Changing a minibinder against a DUF551 domain-containing protein

The target is a DUF551 domain-containing protein from Candidatus Scalindua sp., or possibly one domain of it.

Target sequence: MNWISVKDKLPDEGKWVLIYYYEGGAKESDPPIIEGVEEAKLAIDREMYPNHPVNVWLSPRGFFGGGEVTHWMPKPDFPKKSKSYENSPVLAEYMKILIERIVKNREKIIEAFIAETGLKPSECEQVIESRVDGTSFYIRKRKKE

Starting binder sequence: SLPPEEKKLLKLGKELIEDIGLLAFLKTKATSDPKKKAQIIKKASDEADQVRQEVPDTVIEVFG

Modelled complex:
Amino acid sequence: MNWISVKDKLPDEGKWVLIYYYEGGAKESDPPIIEGVEEAKLAIDREMYPNHPVNVWLSPRGFFGGGEVTHWMPKPDFPKKSKSYENSPVLAEYMKILIERIVKNREKIIEAFIAETGLKPSECEQVIESRVDGTSFYIRKRKKE
Amino acid sequence: SLPPEEKKLLKLGKELIEDIGLLAFLKTKATSDPKKKAQIIKKASDEADQVRQEVPDTVIEVFG
Repeated sequence: MNWISVKDKLPDEGKWVLIYYYEGGAKESDPPIIEGVEEAKLAIDREMYPNHPVNVWLSPRGFFGGGEVTHWMPKPDFPKKSKSYENSPVLAEYMKILIERIVKNREKIIEAFIAETGLKPSECEQVIESRVDGTSFYIRKRKKE
Repeated sequence: SLPPEEKKLLKLGKELIEDIGLLAFLKTKATSDPKKKAQIIKKASDEADQVRQEVPDTVIEVFG
């Protein structure tokens, strides 16, 4: 699979793809300000400038403007394995570690939100949204009835 | 389609990366010091990069 230039073609909106993003430093000899590969999906903004649509790339780190994303590619399927392993002790242990990190980070997120907003815990709402490829966690002020 | 175990691993890795980003965002809101903001962003980026490396490496080791 090859990287596709956004100048040549865009993916379907809302389809999770791999993006390559790059922003050069002040001088060409400087390291880039940002560079990397990430999962993202295209969401074209047609409302602010109806005759001049703006590409927005939504990712787990937030979002990127169209100028920073230069290439994308479809997510490859995982390689097929010569063996199937339904219960791997290594995989199970690693998943446990990831879950523990997620729980600890979400506790810190709740603490940080309360500290920033001054809200009581009873005034906060934790939100879990389901997606095709996982779940997203947010915290926000609870809406009154 | 992907095997169920690989799919679960990818989902967990992505959730962790999203949470790292959210925590960093909230921490940058708690300070007006540009140096502290830059440190928070760098730490979160390094943590996210480590997760991205660990998830692919683990998938290759277990399923490769």

The site on the target runs along a helical stretch from V90 to E116, where hydrophobic side chains lie among the basic R101, R106 and K108. It also takes in a loop bearing Y85 and a strand from G134 to I139. The 64-residue binder meets it mainly through helix 1, with helix 2 covering the area around the target's V90 and Y94. All structures and binding outcomes here are computed predictions, not measurements.

Each variant is made from the running best, initially the starting binder. Changes always refer to binder residues.

1. Model output for L22->Q + L26->I: improved binding to the target. L22 lies against the target's I109 and F137; glutamine keeps the I109 contact and hydrogen-bonds to the F137 backbone. I26 retains the target's A112 and F113 but no longer reaches I109. An amide plausibly suits the strand's exposed backbone, though either change could be responsible. Both are carried forward.

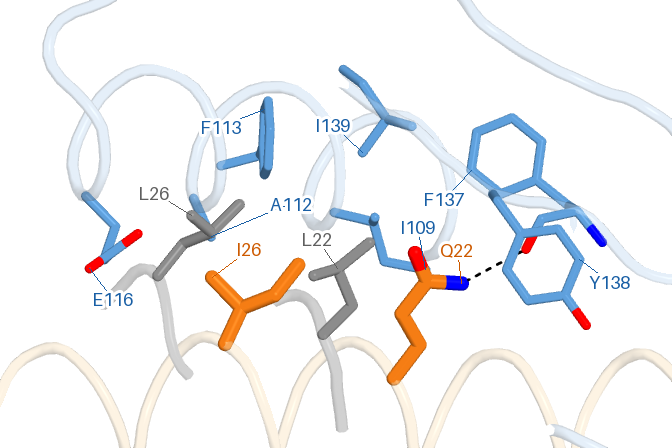
L22->Q + L26->I, with old side chains gray, new ones orange and target residues, including I109, F113 and F137, blue. Here and below, any dashes link polar atoms that lie close in one sampled model; the text goes by what most predictions agree on, which may be fewer bonds.

2. By the model's reckoning, the E18->M + L23->K variant is a far weaker binder than the running best. It has no reliable pose and is dropped. E18 ordinarily hydrogen-bonds to the target's S136, and L23 rests on the target's K108 and I109. Methionine probably forfeits that bond, while lysine may be repelled by K108.

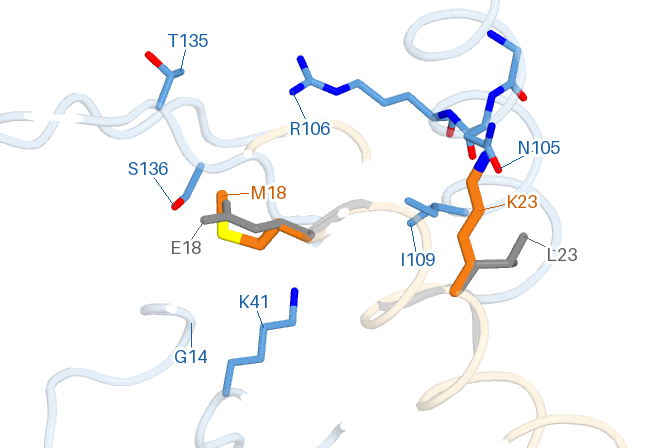
E18->M + L23->K laid onto the earlier pose, near target residues N105, I109 and S136.

3. Predicted affinity class for L9->N + I60->V: severely compromised. The model cannot place this variant with confidence, and it is discarded. L9 sits among the target's L91, Y94 and M95, whereas I60 only grazes the target's K81. A polar asparagine in that hydrophobic patch seems the likelier cause.

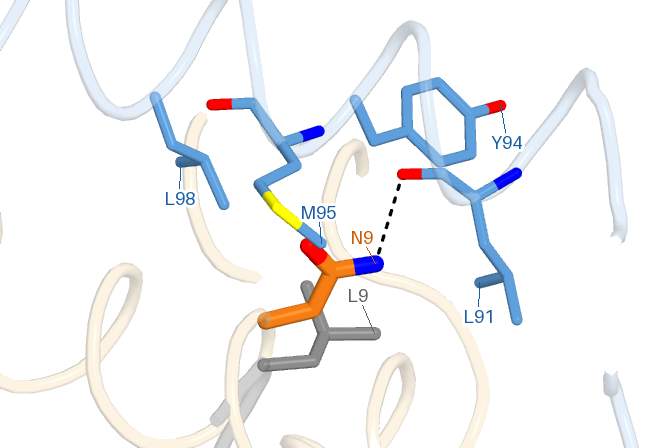
L9->N beside target residues L91, Y94, M95 and L98.

4. With S1->N + K11->R + T58->I, the predicted affinity of the binder for the target rises. K11 touches the target's G134, and the longer arginine also reaches D133. Position 58 stays on the target's Y94, whose ring may favor the more hydrophobic isoleucine, and position 1 makes no lasting contact either way. The pose shifts and binder L12 leaves the target's M95, so credit is hard to assign. All three changes join the running best.

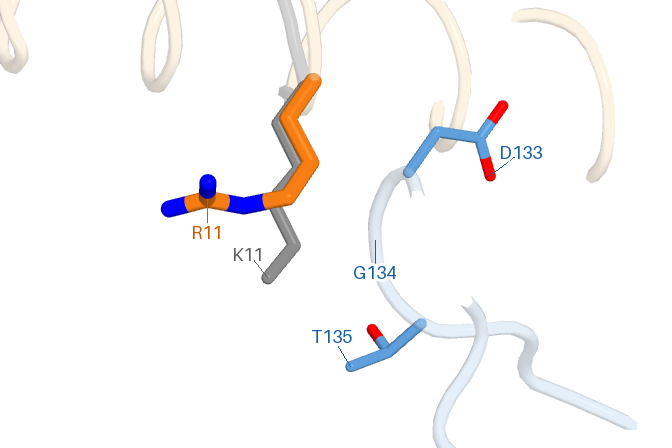
K11->R beside target residues D133, G134 and T135.

5. Model output for E5->R + A30->V: greatly impaired binding. In the running best, E5 lies against the target's Y85 and L91, and A30 against its E116. The larger side chains may fit poorly, but there is no dependable pose to show it. Neither is kept.

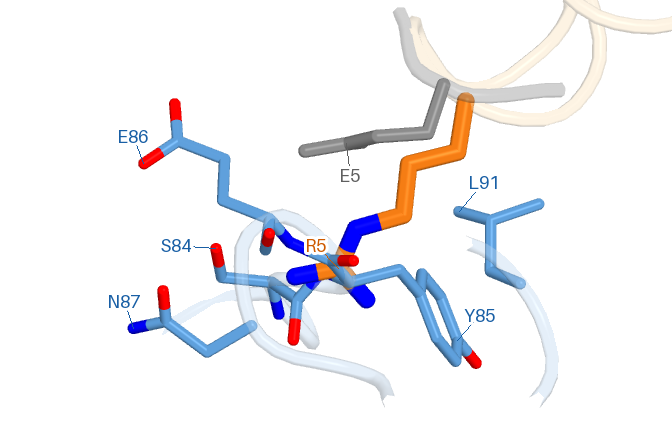
E5->R laid onto the earlier pose, near target residues Y85, E86 and L91.

6. By the model's reckoning, the L23->E + I26->W variant is a weaker binder than the running best. Glutamate keeps the target's K108 but loses I109. Tryptophan adds the target's E116 to A112 and F113, and the backbone of binder A30 gains a hydrogen bond to E116. These additions may not repay the lost hydrophobic cover on I109. The running best stands.

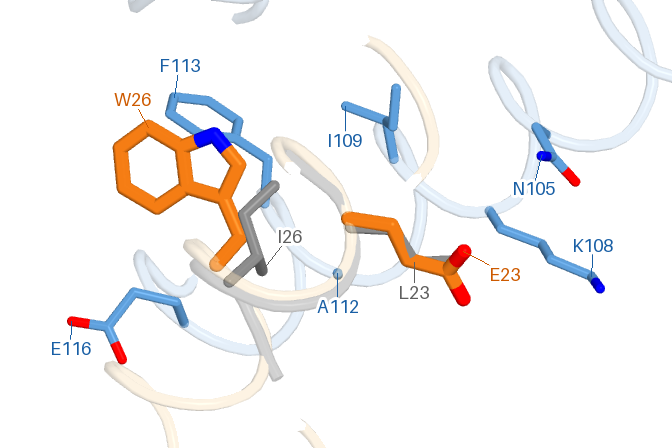
L23->E + I26->W beside target residues K108, I109, F113 and E116.

7. Predicted affinity class for E5->L + E61->A: severely compromised. As the pose shifts, position 5 keeps the target's Y85 but trades L91 for M95, and the short alanine loses E61's contact with the target's V90. This end of the interface may be loosened, and the variant is set aside.

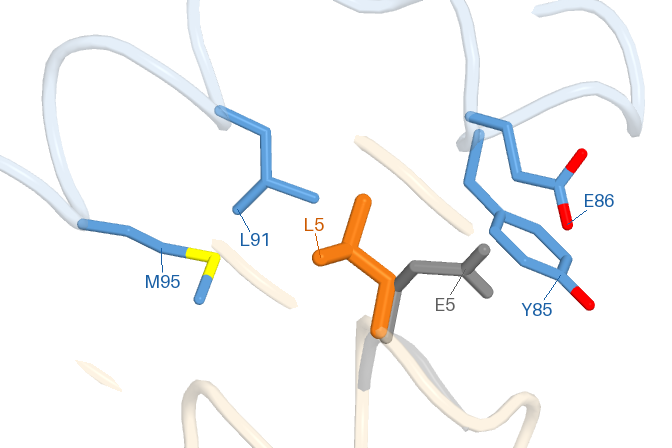
E5->L near target residues Y85, L91 and M95, with the old binder laid onto the new pose.

8. With L16->V + D19->V + E47->K, predicted affinity falls sharply. V16 adds the target's L98 to R101 and I102, while position 47 loses a faint touch on R101. V19 meets the target's N105 and I109 but lacks D19's salt bridge to R106. The binder shifts: its L9 gains the target's L91, its L12 loses I102, and its K14 and E15 lose their bridges to D133 and R106. These combined losses probably explain the fall. Nothing is kept.

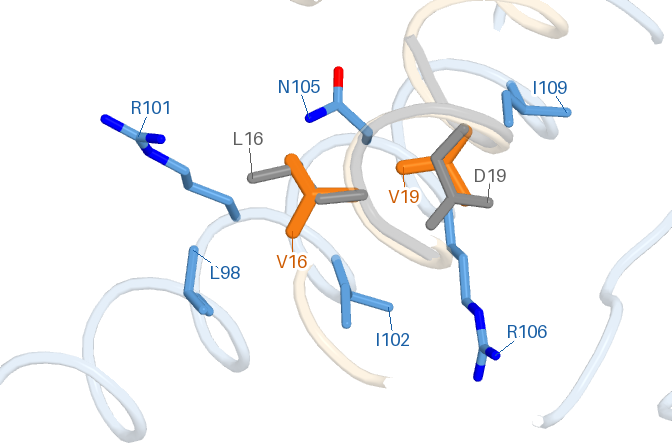
L16->V + D19->V near target residues I102, R106 and I109, with the old binder laid onto the new pose.

9. Model output for L23->I + F63->H: greatly impaired binding. No trustworthy pose emerges, and the variant is dropped. L23 covers the target's K108 and I109, and F63 its L91. Isoleucine's different branching or histidine's polarity could disturb that packing.

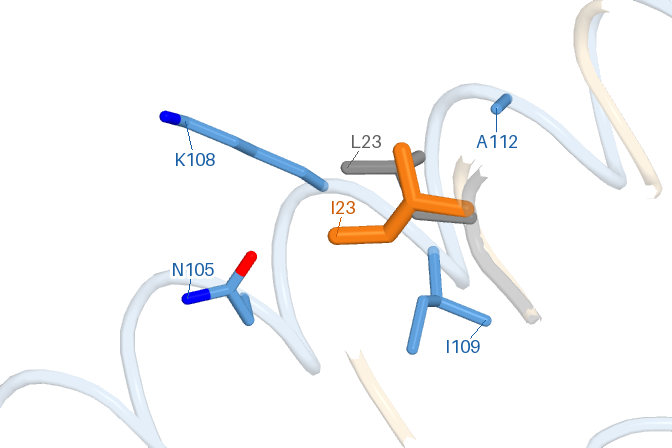
L23->I laid onto the earlier pose, near target residues K108, I109 and A112.

10. By the model's reckoning, the E15->L + L16->M + E54->W variant binds far more weakly than the running best. E15 forms a salt bridge with the target's R106 and hydrogen-bonds to the side chain and backbone of T135; leucine merely brushes them. W54 exchanges a bridge to the target's R101 for contact with Y94, I97 and L98, and M16 also gains L98 in the shifted pose. Extra packing apparently cannot replace the polar pairings. The running best stands.

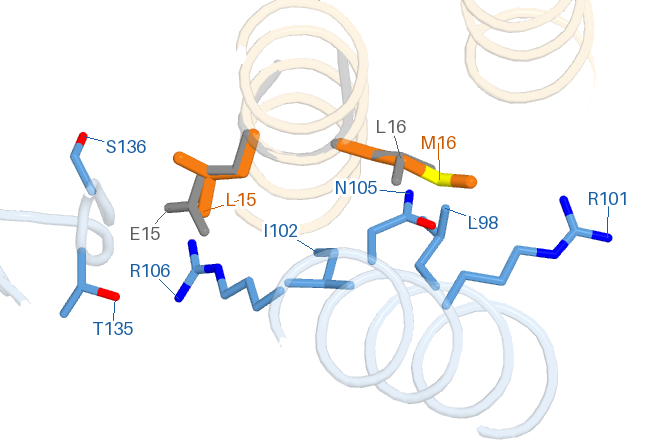
E15->L + L16->M near target residues L98, R106 and T135, with the old binder laid onto the new pose.

11. Predicted affinity class for P3->E + E15->L: compromised. E3 gains contact with the target's Y85, but L15 again gives up the bonds to the target's R106 and T135, and binder K14 loses its bridge to D133. The repeated loss suggests that E15 matters. Neither change is kept.

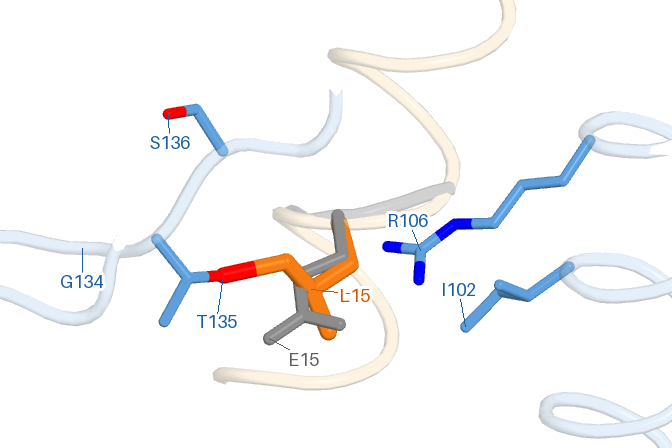
E15->L beside target residues I102, R106 and T135.

12. With E5->D + L12->M + L23->N, predicted affinity falls sharply. The pose is too uncertain to read, and the variant is discarded. L12 normally nestles against the target's L98, I99 and I102. Methionine may fit there less well, or the shorter D5 and N23 may fall short of the target's L91 and I109, respectively.

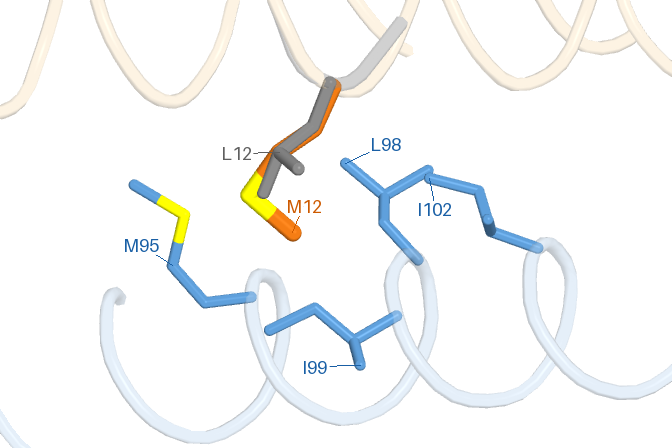
L12->M laid onto the earlier pose, near target residues L98, I99 and I102.

13. Model output for L9->K + E61->D: greatly impaired binding. Position 9 moves from the target's M95 to L91 and Y94, and D61 lets go of the target's V90. In the altered pose, binder I58 and V62 lose Y94 and L91, respectively. A charge in this hydrophobic patch may dislodge helix 2. The variant is dropped.

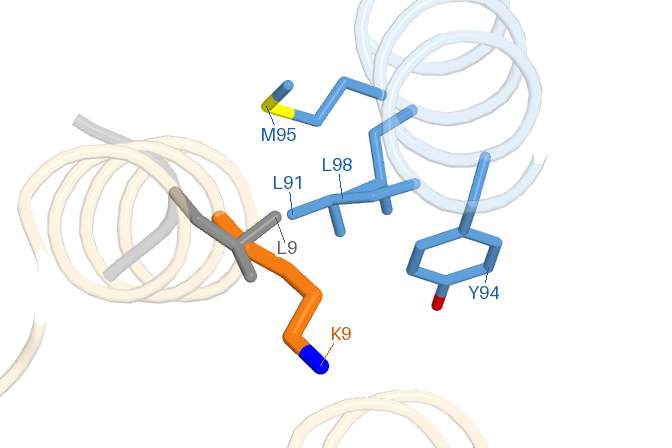
L9->K beside target residues L91, Y94 and M95.

14. By the model's reckoning, the E5->L + E15->R variant is a far weaker binder than the running best. L5 keeps the target's Y85 and L91, and binder L12 regains M95. R15 still bonds to the target's T135 backbone but loses the T135 side chain and the R106 bridge. Placing like charges together is a plausible cost. Neither change is kept.

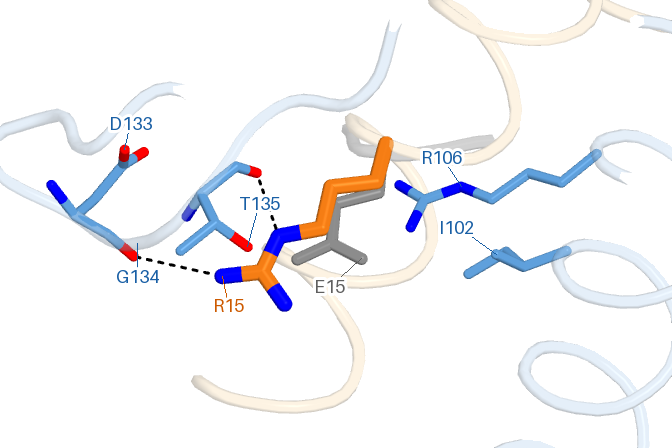
E15->R beside target residues R106, D133 and T135.

15. Predicted affinity class for L12->I + K14->E: severely compromised. The pose moves, and I12 adds the target's M95 to leucine's contacts. E14 loses lysine's salt bridge to the target's D133 and may repel it, although isoleucine's shape could also contribute. The running best stands.

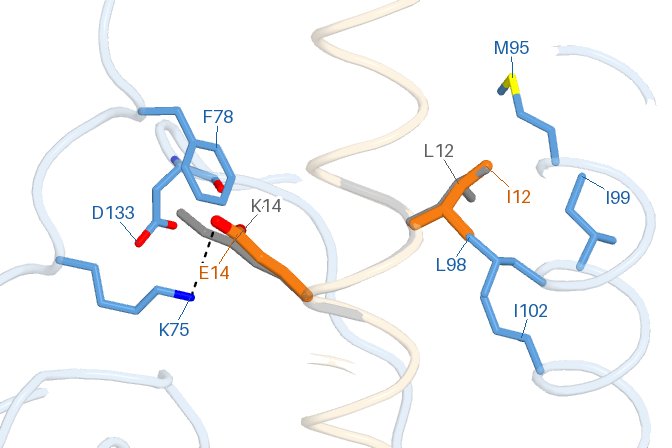
L12->I + K14->E near target residues M95, I102 and D133, with the old binder laid onto the new pose.

16. With K7->Q + Q22->L + P34->K, predicted affinity falls. Positions 7 and 34 stay off the target, and binder P3 gains the target's Y85. L22 lies against the target's I109, F137 and Y138 but cannot make glutamine's hydrogen bond to the F137 backbone, which supports the reading of variant 1. Nothing is carried forward.

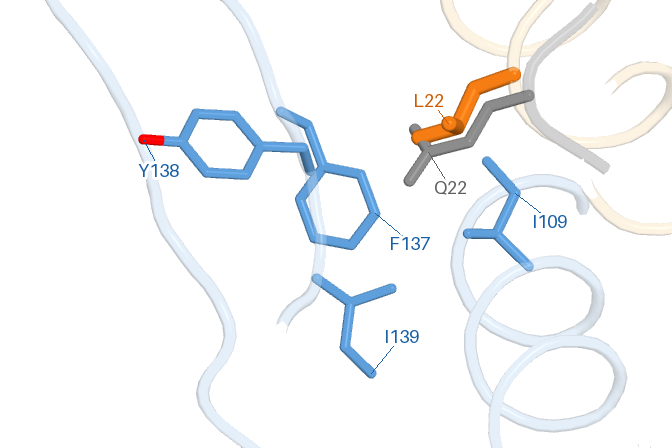
Q22->L beside target residues I109, F137 and Y138.

17. Model output for D19->L + F25->E: improved binding. L19 gives up the salt bridge to the target's R106 but still touches R106 and I109, adding I102, N105 and F137. Position 25 makes no stable contact before or after. Binder P3 gains the target's Y85, and binder E15 gains I102 while losing a hydrogen bond to T135. Leucine may fill this largely hydrophobic spot better than aspartate or the smaller valine of variant 8, though it is not tested alone. Both changes are kept.

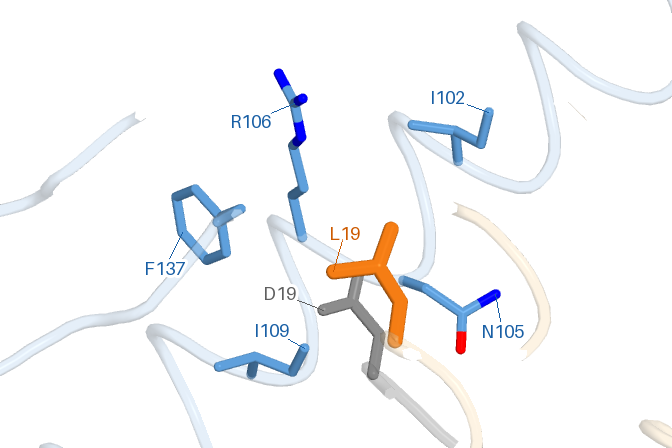
D19->L beside target residues I102, N105, R106, I109 and F137.

Variant 17 is the best overall and is predicted to bind far better than the start. It carries S1->N + K11->R + D19->L + L22->Q + F25->E + L26->I + T58->I.

Final binder sequence: NLPPEEKKLLRLGKELIELIGQLAEIKTKATSDPKKKAQIIKKASDEADQVRQEVPDIVIEVFG

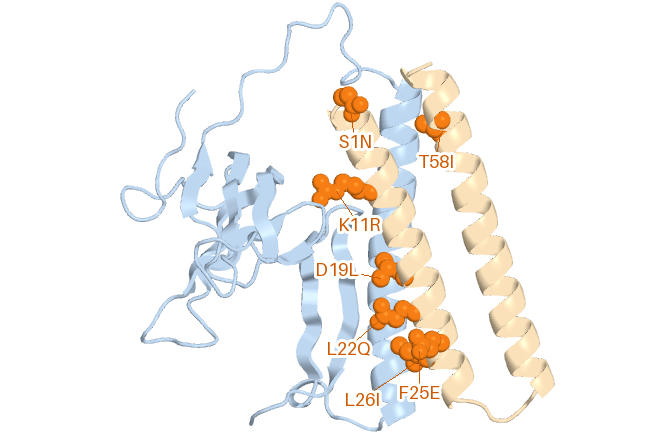
The final complex, with the target pale blue, the binder pale orange and side chains that differ from the start as orange spheres.

Because changes always come in groups, preferences at single positions are inferences. The predictions favor a hydrophobic stripe on binder helix 1, with leucines at 9, 12, 16, 19 and 23 and isoleucine at 26, covering the target from Y94 to F113. Beside it they favor matched polar groups: binder R11 and K14 at the target's D133, binder E15 between the target's R106 and T135, and binder Q22 on the target's F137 backbone. On helix 2, they favor E54 paired with the target's R101, and hydrophobic I58, V62 and F63 over the target's Y85 to Y94 patch, flanked by the binder's glutamates at 5 and 61.

The predictions disfavor polar or charged side chains at binder positions 9 and 23, charge reversal at 14 or 15, and shorter side chains at 61. Even conservative replacements at 5, 12, 16 and 23 appear only in variants predicted to bind more weakly, and added packing does not appear to make up for losing the salt bridges of K14 and E15.